Mutating a nanobody against ribonuclease VapC

Target, ribonuclease VapC from Chloroflexota: MKICLLRGKTQKLKRRPELNHYVLDSYAVLALLGNEPGASRVEKLMLQAQSGKIKLWMSLINLGEVAYIIERRWGVEKLRAMLAYLEATALLLAEVNKDQVLAAAHIKATYTVGYADAFAIALAKQHTAVLVTGDPEYRQLEHQIDIEWLAE

Starting nanobody: QVQLQESGGGLVQAGGSLRLSCAASGRTDGITIMGWFRQAPGTEREFVAAIMYNSGIAYYADSVKGRFTISIDKAKNTVYLQMNSLKPEDTAVYYCAAFQFTKGGELHLYWGQGTQVTVSS

Co-folded model of the target and the binder:
């Protein structure tokens, strides 16, 4: 393999301790909360984020999706307790500004994905992050962003 | 159904320590998170600490970080809250909570009866 011969030119591959960025979508958070397949991987990411080894993001739009699913199915009291839990974790809840809205809109216009999914994708692009999900709808974007697929 | 039984509350002077226990019994399979909430008179119940049942990863409210430690003994289905450097503002009824997802995909939230913690100045 000739890759090591190329790394030394003007683009040095540095093995410095830099933070990798990950984005959780609604699928990943719901898998964690429900102890579904893939939950253990999300737990590991949460531990790494808590120790400062990574940055772990979620868009407020995707949090809103988790929120209405929980409230519709199980009521506001369970939602309130679950939100208090999530807010205490190392999960970074990304605010939504106009630039993020327009980036998500462009993605929605280009790909057949849900609107909330478009925000997860926009956030992943913003941070050059790995999107963590098990939702097959994201397969359209495998060449556009890095995706880590959770076990089904 | 899951039953939660708290113990360990009481009266303590500021700067002191208490250890709360919460034993879970009944059909405990599917519990994913256990933790503690507290409620002072005239306020809403607020989050204190939680632990992921399987991994033991712990999370804390900012107001208690560095002073409180949550832990779990899975063999006894019991969570503990070690409360150090207690302050009068920690005075509340402390409730154990358990989140359980059943195989049918239903979320259950169980509460204990609460145990009073009173911190005098």
């Amino acid at each position: 393999m000739k890759i090591c011969l190329l790394r030394g030119k003007t683009q040095k591959l540095k093995r410095r301790p830099e933070l990798n960025h990950y984005v959780l979508d609604s699928y990943a958070v719901l898998a964690l909360l429900g102890n579904e397949p893939g939950a253990s991987r999300v737990e590991k990411l949460m531990l790494q984020a808590q120790s400062g080894k990574i940055k772990l993001w979620m868009s407020l739009i995707n949090l809103g999706e988790v929120a209405y699913i929980i409230e519709r199915r199980w009521g506001v009291e369970k939602l309130r307790a679950m939100l208090a839990y999530l807010e205490a974790t190392a999960l970074l809840l990304a605010e939504v500004n106009k630039d993020q809205v327009l980036a998500a809109a462009h993605i929605k216009a280009t790909y057949t994905v849900g609107y909330a999914d478009a925000f997860a994708i926009a956030l992943a692009k913003q941070h050059t992050a790995v999107l963590v999900t098990g939702d097959p709808e994201y397969r359209q974007l495998e060449h556009q962003i890095d995706i880590e697929w959770l076990a089904e | 159904q899951v039953q939660l039984q708290e113990s360990g509350g009481g009266l303590v002077q500021a700067g002191g320590s208490l250890r709360l226990s919460c034993a879970a019994s009944g059909r405990t399979d599917g519990i994913t998170i256990m933790g503690w909430f507290r409620q002072a008179p005239g306020t809403e119940r607020e989050f204190v600490a939680a632990i992921m049942y399987n991994s033991g990863i712990a999370y804390y409210a900012d107001s208690v970080k560095g002073r409180f430690t949550i832990s779990i003994d899975k063999a006894k289905n019991t969570v503990y809250l070690q409360m150090n450097s207690l302050k009068p503002e920690d005075t509340a009824v402390y409730y154990c909570a358990a989140f359980q997802f059943t195989k049918g995909g239903e979320l259950h939230l169980y509460w204990g009866q609460g145990t009073q913690v009173t911190v005098s100045s």

The site is mostly helical. Target residues L32 to N35 and E43 to Q50 form one part of it, and the stretch from W74 to T89 forms the other. The nanobody meets them with its CDR loops and framework residues F37 and F47. Numbering is sequential along each chain and follows no antibody scheme.

All structures and outcomes here are computed, and none has been tested in an experiment. Each mutant is compared with the parent sequence, the best design up to that point.

1. Q: What does I33Y do in CDR1? A: It is predicted to destabilize the complex, so I33 stays. Isoleucine and tyrosine both rest against target Y85. The larger, more polar side chain finds no new partner and may fit this spot less comfortably.

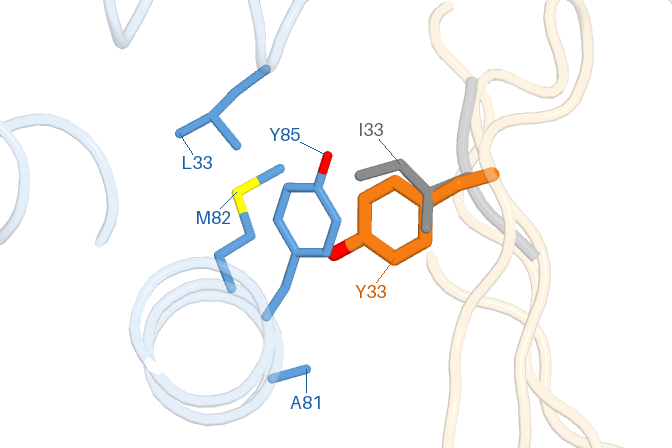
I33Y near target L33, A81, M82 and Y85, with the old side chain gray, the new one orange and the target's residues blue. Here and below, any dashes link polar atoms that lie close in one sampled model; the discussion ignores those that don't recur across predictions.

2. Q: How does I57Y+E106M fare, in CDR2 and CDR3? A: The pair is predicted to destabilize the complex greatly and is dropped. Binder Y57 keeps isoleucine's contact with target L47 and adds Q50. Binder M106 lies against target W74 but cannot make glutamate's hydrogen bond to it. This mutant alone cannot assign the loss to either mutation.

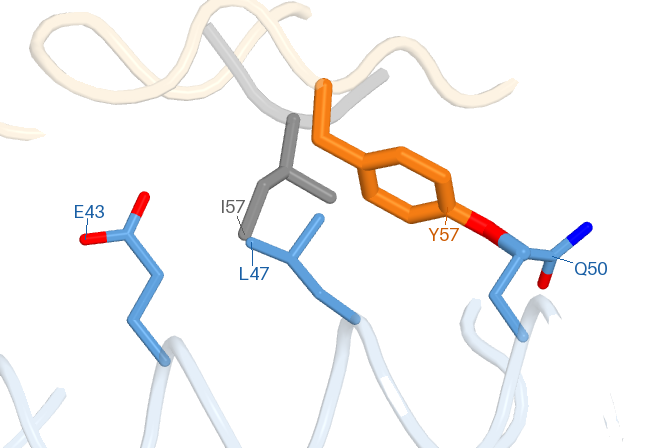
I57Y beside target E43, L47 and Q50.

3. Q: What happens with G105S in CDR3? A: Predicted stability is about the same, and the parent sequence stands. Glycine only grazes target R73 and W74, while serine forms a hydrogen bond to target E36. At the interface's edge, that bond may be worth little more than the bonds to water it replaces.

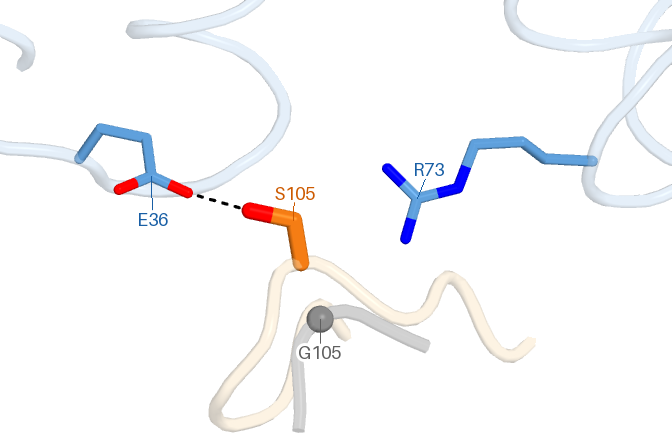
G105S with target E36 and R73.

4. Q: And S55G in CDR2? A: This mutation is predicted to destabilize the complex and is not kept. Serine's hydrogen bond to target E43 disappears, leaving glycine hardly in contact, and binder Y59 loses target A88. The missing side chain and a more flexible loop could both contribute.

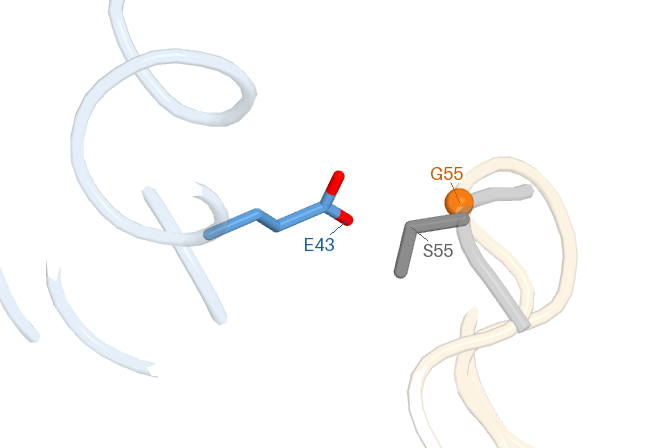
S55G next to target E43.

5. Q: What is the effect of L109K in CDR3? A: It is predicted to destabilize the complex severely, so L109 remains. Leucine lies along target K78, and a positive charge beside that lysine would plausibly be repelled. The mutant cannot be placed reliably on the target, however, so its contacts are unknown.

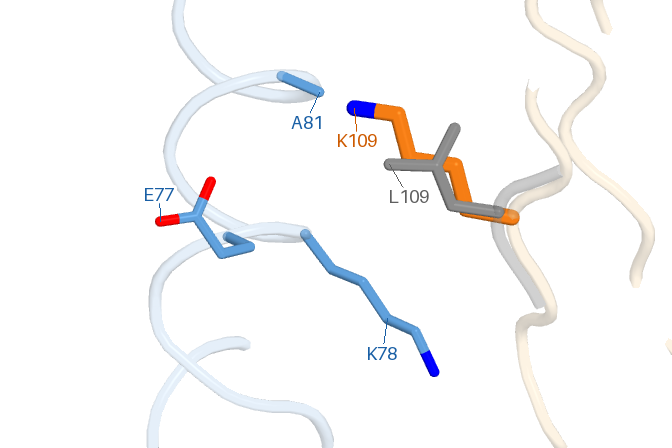
L109K, laid onto the parent's pose, near target E77, K78 and A81.

6. Q: What does Y59F do in CDR2? A: It is predicted to stabilize the complex and becomes the parent sequence. Without its hydroxyl, the ring gives up target Q50 but still covers Y85, A88 and T89. Binder M52 also gains contact with target Y85. This largely nonpolar patch seems to suit a plain aromatic ring.

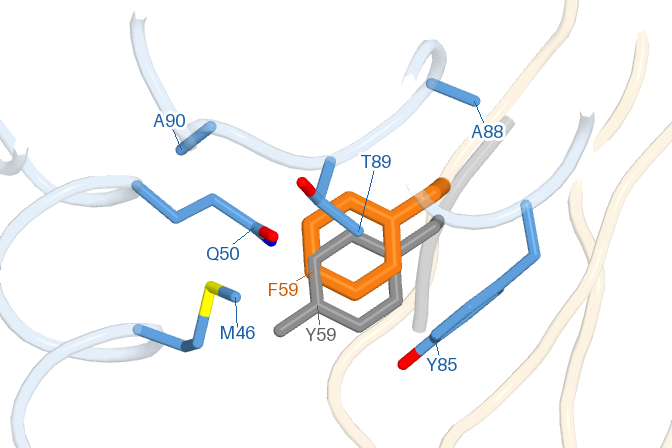
Y59F among target M46, Q50, Y85, A88, T89 and A90.

7. Q: How about T32E in CDR1? A: A large predicted destabilization rules it out. Both side chains touch target N35, but the hydrogen bond between binder E106 and target W74 is lost. The contacts hardly explain so large a drop, though a negative charge near target E36 may be unwelcome.

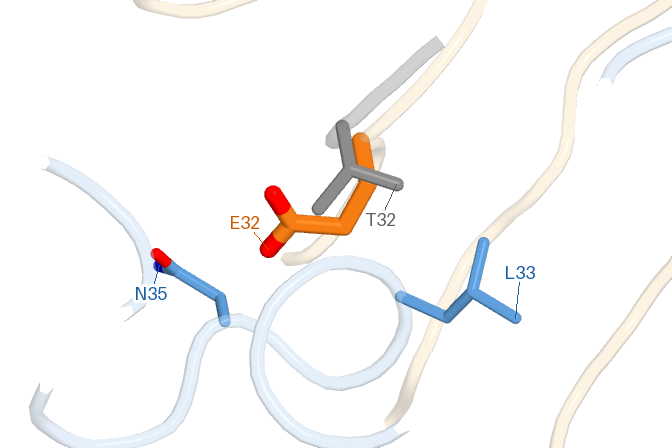
T32E near target L33 and N35.

8. Q: What happens with S55Y in CDR2? A: The complex is predicted to be about as stable as before, and S55 stays. In this parent, serine only brushes target E43. Tyrosine leans on target S40 and E43, and binder N54 gains a hydrogen bond to target N35. The position evidently has room for a ring, but the extra contacts bring no clear benefit.

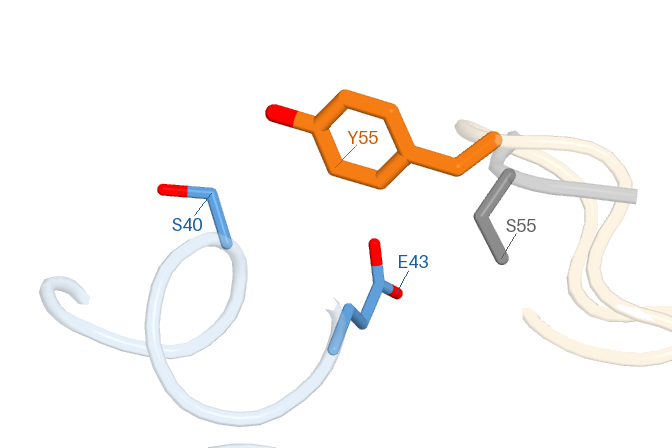
S55Y beside target S40 and E43.

9. Q: How does L109I fare in CDR3? A: It is predicted to destabilize the complex sharply and is discarded. Leucine touches target E77 and K78 in this parent, whereas isoleucine reaches only K78. Binder S55 regains its hydrogen bond to target E43, which does not rescue the mutant. Since isoleucine is just as hydrophobic, leucine's shape probably matters.

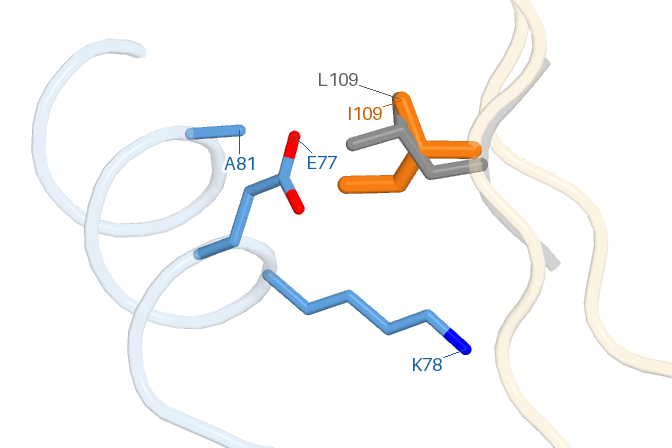
L109I with target E77, K78 and A81.

10. Q: What does I57Y do by itself in CDR2? A: It is predicted to stabilize the complex and is carried forward. Isoleucine touches only target L47. Tyrosine spreads across target M46, L47, Q50 and T89 and forms a hydrogen bond to the backbone of A90. Binder F37 and F47 gain target Y85, and binder S55 bonds to target E43, while the binder's M52 loses target Y85 and its E106 loses the bond to target W74. The contrast with mutant 2 could reflect E106M there, or the phenylalanine now at binder position 59.

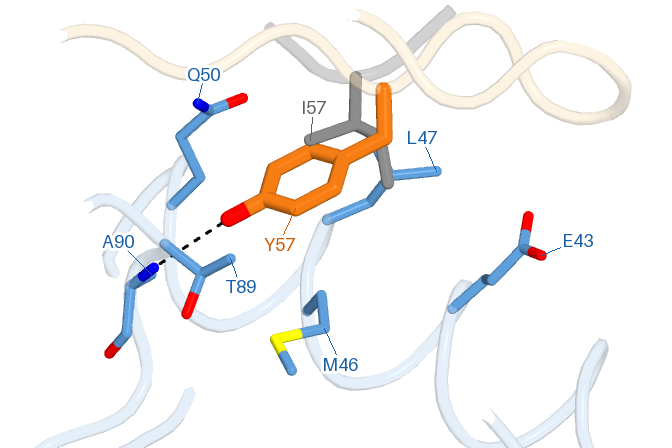
I57Y among target E43, M46, L47, Q50, T89 and A90.

11. Q: What is the effect of M52R in CDR2? A: The mutation is predicted to destabilize the complex heavily, so M52 stays. Arginine makes a salt bridge with target E43 but gives up methionine's contact with target L32. Binder F37 also loses target A84 and Y85, and binder Y57 loses target T89. The charge pair apparently cannot repay the lost packing.

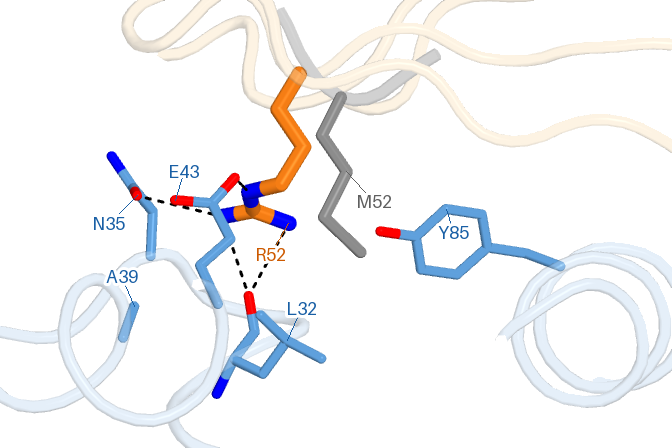
M52R near target L32, N35, A39, E43 and Y85.

12. Q: And F59V in CDR2? A: Valine is predicted to destabilize the complex and is not adopted. It touches the same target Y85, A88 and T89 as phenylalanine. Binder M52 gains target Y85, but binder F37 and F47 lose it, and binder F99 loses target K78. A smaller side chain may support the surrounding interface less well.

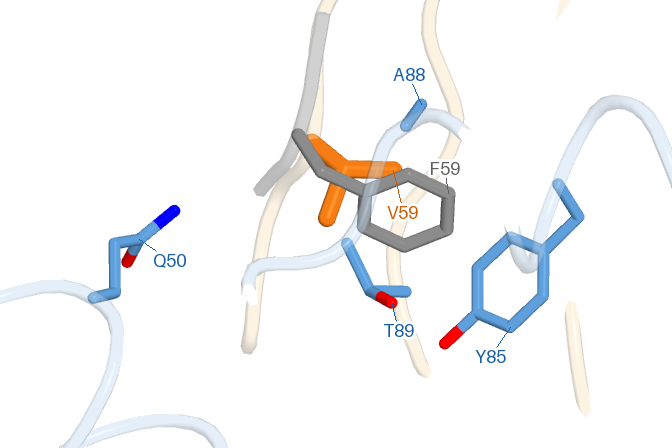
F59V with target Q50, Y85, A88 and T89.

13. Q: What happens with A97T+F101H in CDR3? A: Together they are predicted to stabilize the complex, and both enter the parent sequence. Binder position 97 stays at the fringe of target Y85. At binder position 101, phenylalanine touches target L33, G34 and W74, while histidine touches G34 and N35 and forms a hydrogen bond to the backbone of L33. Binder L107 loses target M82. A polar ring plausibly suits this exposed backbone, but neither mutation is tested alone.

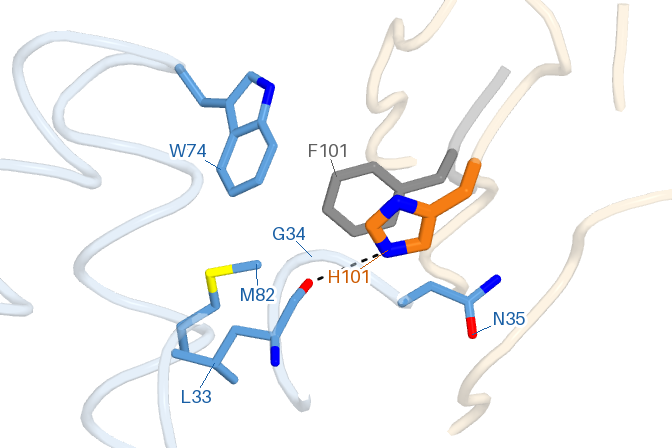
F101H near target L33, G34, N35, W74 and M82.

14. Q: How does F59R fare in CDR2? A: It is predicted to destabilize the complex by a wide margin, and F59 stays. Arginine retains target Y85, A88 and T89 and adds a hydrogen bond to Y85. Binder H101 gains bonds to target E36 and the G34 backbone, and binder M52 reaches target Y85. However, binder F37 and F47 lose target Y85, and binder Y57 loses target T89. Placing a charge on this nonpolar patch likely costs more than the new bonds return.

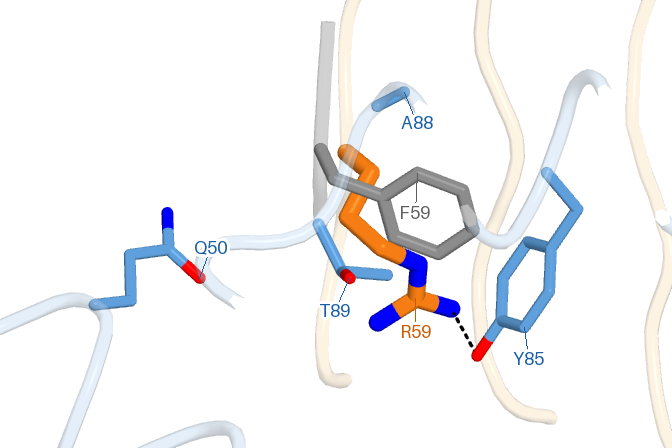
F59R beside target Q50, Y85, A88 and T89.

15. Q: What does Y57I do in CDR2? A: The reversal is predicted to destabilize the complex strongly, so Y57 remains. Isoleucine touches target E43 and L47 but loses M46, Q50, T89 and the bond to the A90 backbone. New hydrogen bonds from binder T97 and G105 to target Y85 and R73, respectively, do not compensate. This supports tyrosine's broad reach as the source of its advantage.

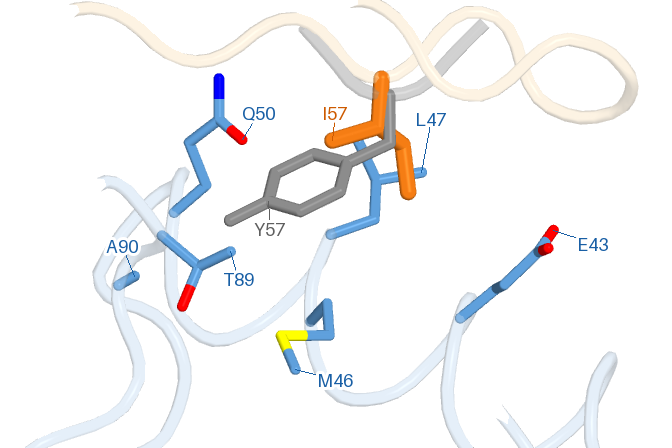
Y57I among target E43, M46, L47, Q50, T89 and A90.

The best design is mutant 13, which carries I57Y+Y59F+A97T+F101H. Its interface is modelled with confidence, and it is predicted to form a far more stable complex than the starting nanobody.

Final nanobody: QVQLQESGGGLVQAGGSLRLSCAASGRTDGITIMGWFRQAPGTEREFVAAIMYNSGYAFYADSVKGRFTISIDKAKNTVYLQMNSLKPEDTAVYYCTAFQHTKGGELHLYWGQGTQVTVSS

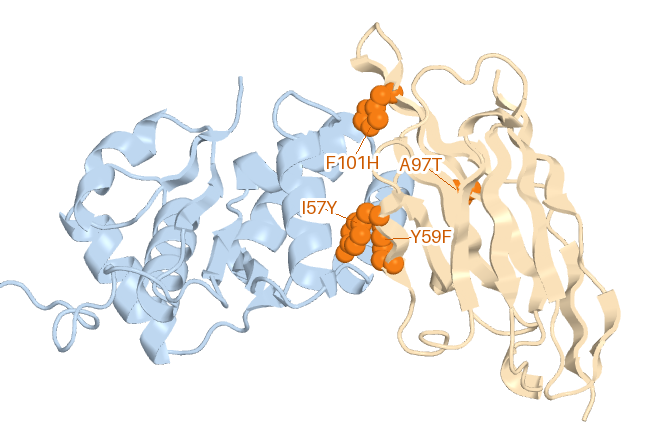
The whole final complex, with the target pale blue, the binder pale orange and the side chains that differ from the start as orange spheres.

So what does this target want? The predictions favor hydrophobic cover around target Y85 and the neighboring A81, A84 and A88, supplied by binder I33, F37, F47, A50, F59 and F99. At binder position 59, phenylalanine does better than tyrosine, valine or arginine. Alongside it, position 57 favors a tyrosine that spans target M46 to Q50 and reaches the A90 backbone.

Elsewhere, the predictions favor binder M52 against target L32, serine or tyrosine at binder position 55 beside target E43, and binder L109 against target E77 and K78, with binder L107 also gripping K78. Binder H101 at the target's L33 backbone is favored in combination with binder T97.

They argue against the charged replacements tried at binder positions 32, 52, 59 and 109, and against tyrosine at 33, glycine at 55 and isoleucine at 109. In these models, a new hydrogen bond or salt bridge does not pay when it comes at the expense of hydrophobic packing.